Engineer: The target is the orfA transposase protein of insertion sequence ISRm10-1 from Alphaproteobacteria, possibly one domain of it: MGQALSDDLRIRVLKASAAGMSARQAAARFGVGISTAIRWIARAKEGELTPRPQGWRRPSAVDAHEEFVVALIEERKDVTLDEMVQRLSVERQVKISRSALGAWLRGRGWTFKKRPHTHWSKTGRMS

The starting design is a 65-residue minibinder: SREEELAAIDAQLEQLYEDYNPILDLLRRAYDNGFEEGERFFEEAKELFNEEIERVMRRRARVAA

Computed backbone of the complex, before any changes:
């Protein structure tokens, strides 16, 4: 009995999410904890994840400005994501969030190191 | 007691981080694979967990004071 009611509630939350309802809205509508709703929806979304072909990269507005970003790092190896976002906005009229730029850099082999001092470092990368 | 309440809050934070960390991994995987719908959801989930963690941390600070 409890299992059947829980499964019904989970299905309703998943249907609402698929129809465009946010996790917060779905949790409120069906009287479930927000973390429970997130857990159910995240598991379903994980099942929808399809790997892209080898070599695929997400298109980004920063793609055309890669040399500019690299130059910022070569100018100062301790440049922050915030500084690069600002420079891209001001000098190149490119808008990108800090997290998106971080992901873009990571995808191209850049890692922000803390030791021995803060700096960006480049790993070997095949293009 | 205060000590008991702090211990309960710390247990709550531990559970929140256990739920949070998989979301960060899923966000990375969604981004790396161009799963835009998933990326939007995992970003929202990340922000919701961050809000809750901040709320619980503020409560902890009040109890510890």
């Amino acid at each position: 009995m409890g299992q059947a009611l829980s499964d019904d509630l989970r299905i309703r939350v998943l249907k609402a999410s698929a129809a465009g309802m946010s996790a917060r809205q779905a949790a409120a509508r069906f009287g479930v904890g927000i973390s429970t709703a997130i857990r159910w929806i995240a598991r379903a979304k994980e099942g929808e994840l399809t790997p892209r072909p080898q070599g695929w990269r997400r298109p980004s507005a920063v793609d055309a400005h890669e040399e500019f970003v690299v130059a910022l790092i070569e100018e100062r190896k301790d440049v922050t994501l915030d500084e690069m976002v600002q420079r891209l906005s001001v000098e190149r009229q490119v808008k990108i969030s800090r997290s998106a730029l971080g992901a873009w850099l990571r995808g191209r082999g850049w890692t922000f190191k803390k030791r021995p001092h803060t700096h960006w470092s480049k790993t070997g990368r095949m293009s | 007691s205060r000590e008991e309440e702090l211990a309960a809050i710390d247990a709550q934070l531990e559970q929140l981080y256990e739920d949070y960390n998989p979301i960060l991994d899923l966000l990375r995987r969604a981004y790396d694979n161009g799963f835009e719908e998933g990326e939007r959801f995992f970003e929202e989930a990340k922000e919701l967990f961050n809000e809750e963690i901040e709320r619980v941390m503020r409560r902890r600070a009040r109890v510890a004071a």

How does it sit?

Analyst: Two helices and their connecting loop meet the target. Binder F41, F42, L48 and F49 cover target residues from I34 to K45, while binder R29, E37 and E39 form salt bridges with target E46, K45 and R58, respectively. All structures and outcomes here are computed, not measured, with each predicted complex scored at its interface.

Engineer: What does D32V/F42Y do to the binder?

Analyst: It scores far below the start, which remains the reference, our best design so far. Binder D32 grazed target W56, and F42 rested against target A42 and K45. The variant cannot be placed reliably, so contacts cannot tell us which mutation is responsible.

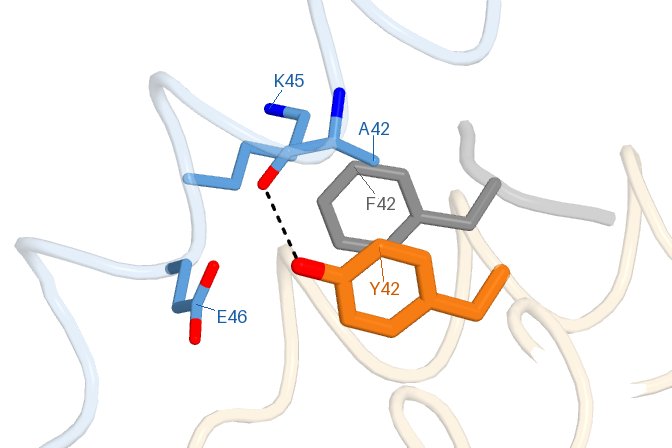
F42Y beside target A42, K45 and E46, with the old side chain gray, the new one orange and target residues blue. Only one of the repeated predictions is pictured each time, with dashes for its possible hydrogen bonds; only those that persist from model to model count as bonds in the text.

Engineer: And K46A/L48Y?

Analyst: Predicted affinity is higher, making this the reference. Binder Y48 keeps leucine's contacts with target I34 and I38 and adds S35, while A46 brushes target S99, where lysine had no steady partner. The pose shifts, bringing binder Y17 against target F112 and K113. The broader ring may cover its patch better, but neither mutation is tested alone.

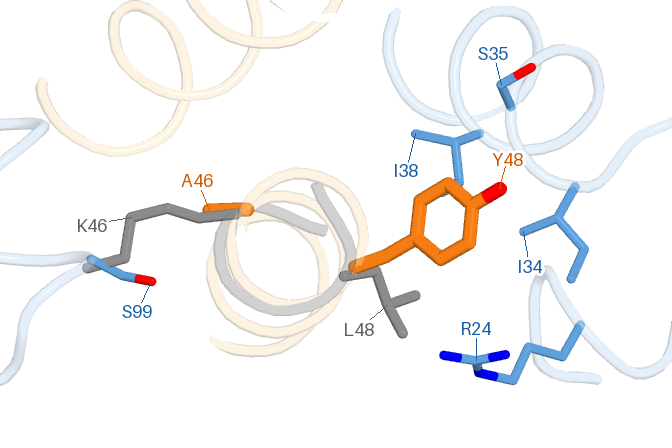
L48Y and K46A near target I34, S35, I38 and S99, with the old binder laid onto the new pose.

Engineer: What about L24Y/F42Y?

Analyst: It is far inferior by the score. Binder Y24 extends leucine's contacts with target G102 and R106 to L81, S99 and A103. Binder Y42 trades packing against target K45 for a hydrogen bond to the target's E46 backbone. Binder Y17 loses target K113 and K114, so the extra bulk may unsettle packing elsewhere.

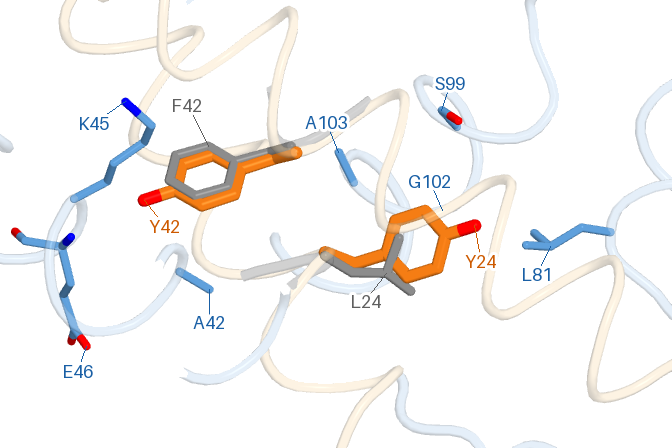
L24Y and F42Y with target A42, K45, E46, L81, S99, G102 and A103.

Engineer: How does E37Y fare?

Analyst: It is expected to reduce affinity. Binder E37 formed a salt bridge with target K45, which tyrosine only skims. That pairing seems to be worth more than relief from the nearby negative charge of target E48.

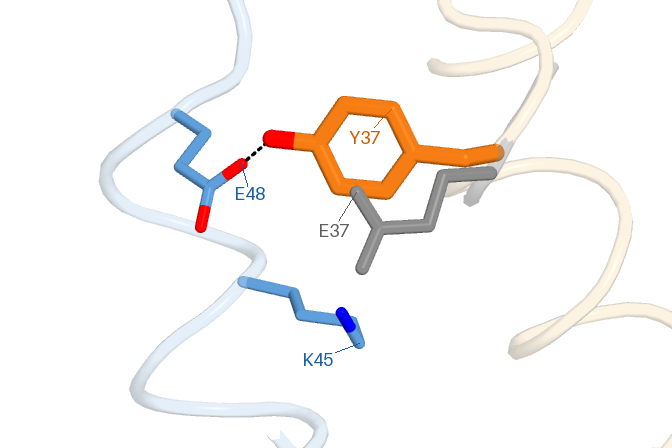
E37Y beside target K45 and E48.

Engineer: What happens with L24Y/F35Y?

Analyst: The variant scores below the reference. In the binder's loop, Y35 retains target E48 and L49, adds K45 and hydrogen-bonds to E48. Binder Y24 again reaches target S99 and A103, and binder N21 again loses its packing against target R106. That repetition suggests tyrosine fits poorly at 24, though it is never isolated.

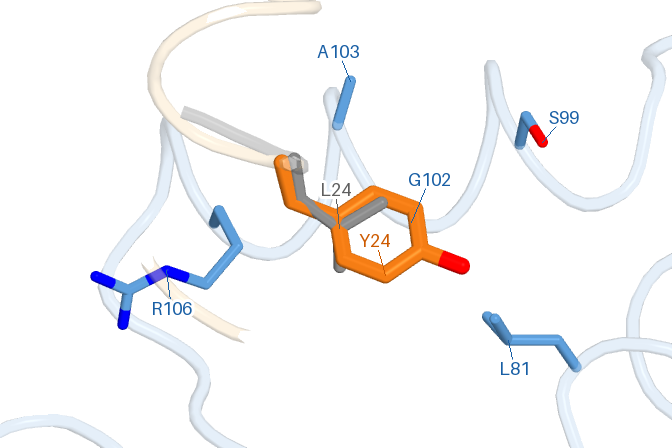
L24Y among target L81, S99, G102, A103 and R106.

Engineer: And I23V/E47K?

Analyst: Predicted affinity is lower. Binder E47 had a salt bridge with target R98 and a hydrogen bond to target S99, and lysine makes neither. Position 23 touches the target only lightly with either side chain, so the charge reversal is the likelier cause.

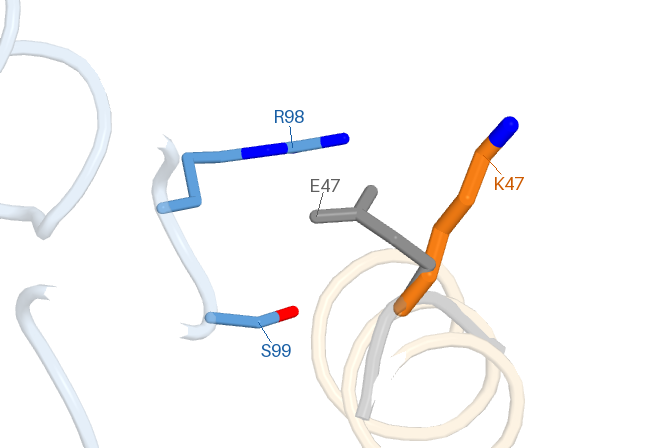
E47K beside target R98 and S99.

Engineer: What does M57E do?

Analyst: It scores about level with the reference, which stays. Methionine's packing against target K114 gives way to a hydrogen bond with target T118, plausibly an even trade.

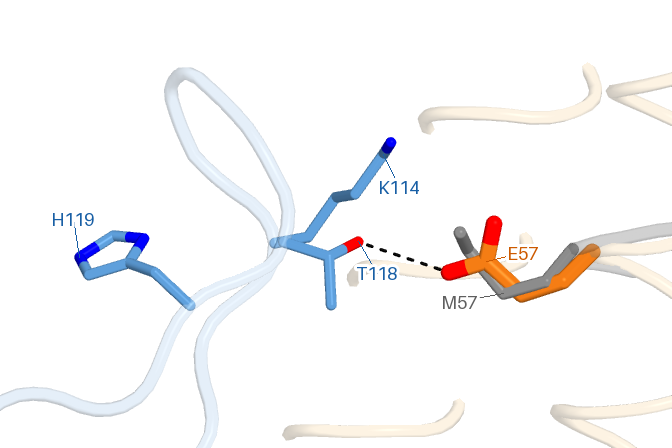
M57E near target K114, T118 and H119.

Engineer: How about L13K/D25P?

Analyst: Predicted affinity is far lower. Binder L13 lay against target K114, and D25 paired with target R106, but the variant has no dependable placement. Lysine could repel target K114, while proline removes the acid and may disrupt the first helix.

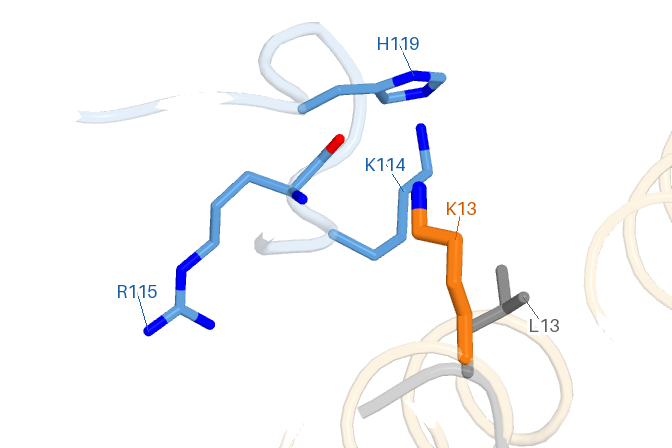
L13K near target K114, R115 and H119, with the variant laid onto the earlier design's pose.

Engineer: What comes of D32L/N33Q?

Analyst: The score is essentially unchanged, and the pair is not kept. Binder L32 loses aspartate's hydrogen bonds with target R52 and R58. Binder Q33 keeps asparagine's contacts with target L49 and T50 and gains hydrogen bonding to T50. The gains and losses may cancel.

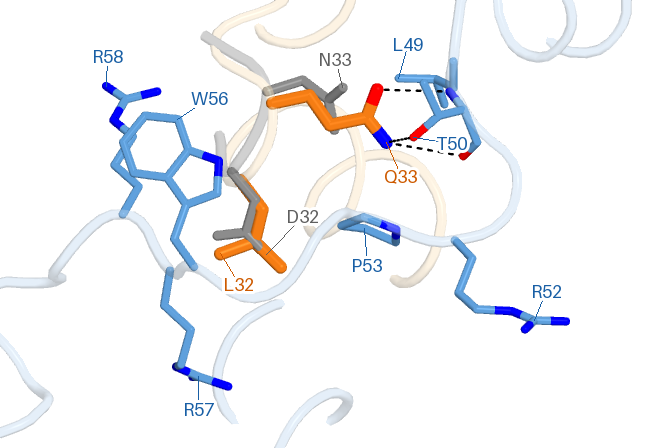
N33Q and D32L with target L49, T50, R52, R57 and R58.

Engineer: And N50F/R55E?

Analyst: This variant is superior by the score and becomes the reference. Binder N50 lay against target R98, and phenylalanine also reaches target L81, a suitable hydrophobic partner. Position 55 has no steady contact before or after, though an acid could suit this positively charged target. Binder E14 also gains a salt bridge with target K113. Either mutation could contribute.

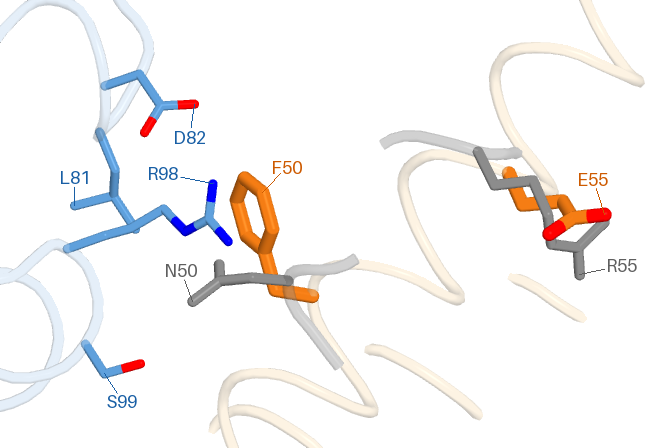
N50F and R55E with target L81, D82, R98 and S99.

Engineer: What about P22W?

Analyst: It is expected to enhance affinity and is carried forward into the reference. Proline made no lasting contact, whereas tryptophan lies against target R39, A42 and R43. Its broad ring suits the long arginine side chains, and removing proline may also steady the helix. Binder F50, meanwhile, loses its contact with target L81.

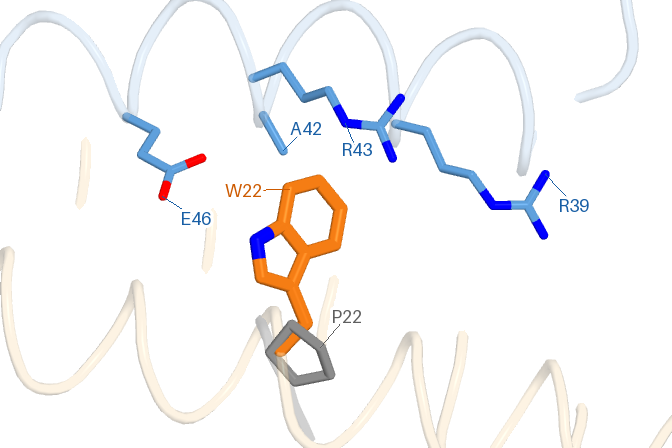
P22W beside target R39, A42, R43 and E46.

Engineer: How does L24P fare?

Analyst: It scores far below the reference. Leucine covered target G102, A103 and R106, and proline retains only R106. The pose shifts, and binder E14 and Y17 lose their contacts with target K113. Reduced packing and a distorted helix probably both matter.

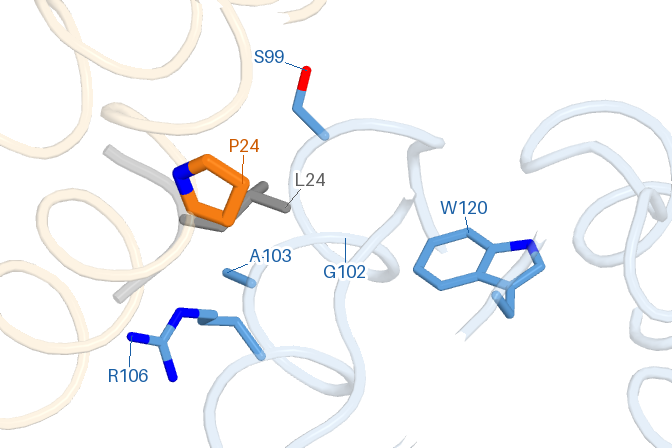
L24P with target S99, G102, A103, R106 and W120.

Engineer: What happens with F42V/M57V?

Analyst: Predicted affinity is much lower. Binder V42 fails to reach target A42 and K45 as phenylalanine did, and V57 only grazes target K114, where methionine packed. Valine is short and less favorable in helices. Since position 57 tolerated glutamate earlier, the missing ring at 42 is the stronger suspect.

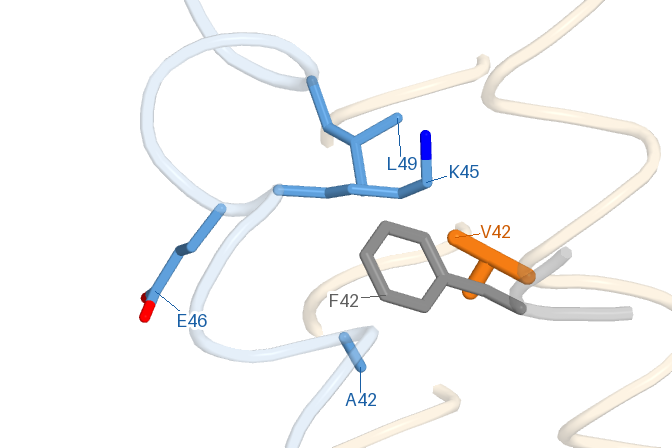
F42V near target A42, K45, E46 and L49.

Engineer: And E54F?

Analyst: It scores about the same, so the reference stands. Binder E54's salt bridge with target K114 becomes a glancing contact, suggesting that this bridge contributes little overall.

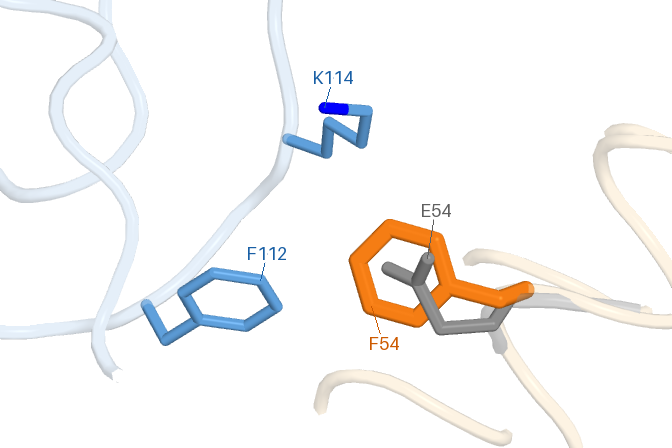
E54F beside target F112 and K114.

Engineer: What does L24K/E47R do?

Analyst: It is expected to reduce affinity greatly. Binder position 24 loses target G102, A103 and R106, position 47 loses target R98 and S99, and the pose shifts. Neither new side chain finds a steady partner. Both bring positive charge to sites that faced arginines, so repulsion is plausible.

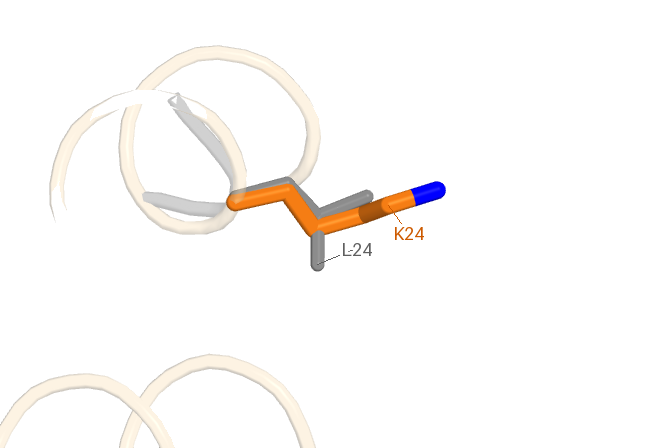
L24K with the old binder laid onto the new pose and no target residue close enough to draw.

Engineer: How about E54R?

Analyst: Predicted affinity is about unchanged, and the mutation is not kept. The salt bridge with target K114 disappears, and arginine sits near the like charge of target R98. The contacts do not explain why this costs so little.

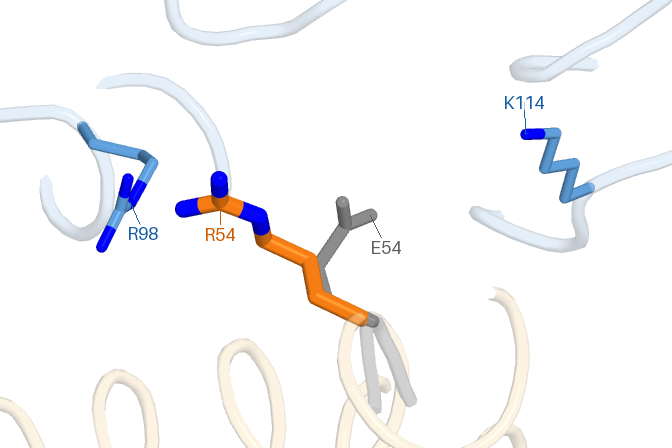
E54R near target R98 and K114.

Engineer: Which design comes out best overall?

Analyst: The one carrying P22W/K46A/L48Y/N50F/R55E, which scores far above the start and has a confidently predicted interface: SREEELAAIDAQLEQLYEDYNWILDLLRRAYDNGFEEGERFFEEAAEYFFEEIEEVMRRRARVAA

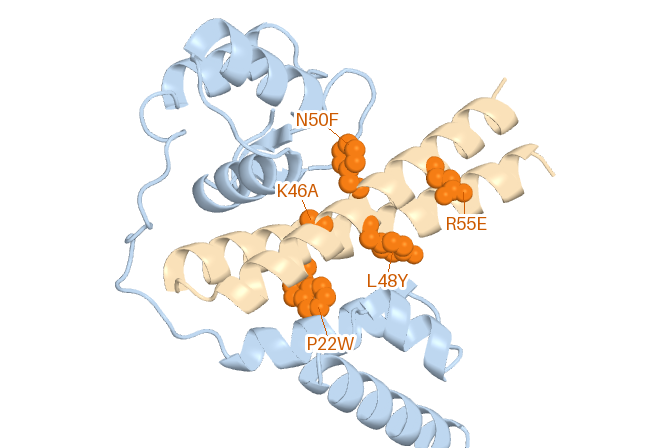
The final complex, with the target pale blue, the binder pale orange and side chains that differ from the start as orange spheres.

Engineer: What does this target want from a binder?

Analyst: The predictions favor aromatic coverage of the target surface from I34 to K45, supplied by binder W22, F41, F42, Y48 and F49. Only W22 is an isolated gain, since Y48 arrives with A46, just as F50, beside target R98, arrives with E55. They also favor leucine at binder position 24, against target G102, A103 and R106, and acids at 37 and probably 47, facing target K45 and R98. Binder Y17 extends the interface along target F112 to K114, while binder positions 54 and 57 tolerate some change.

The predictions argue against proline within the first helix and, on the evidence of paired mutations, against tyrosine or lysine at 24, tyrosine or valine at 42, and positive charge at 47. Extra contacts alone do not ensure higher predicted affinity, so a larger side chain is most promising where it fills unused surface and leaves the main packing in place.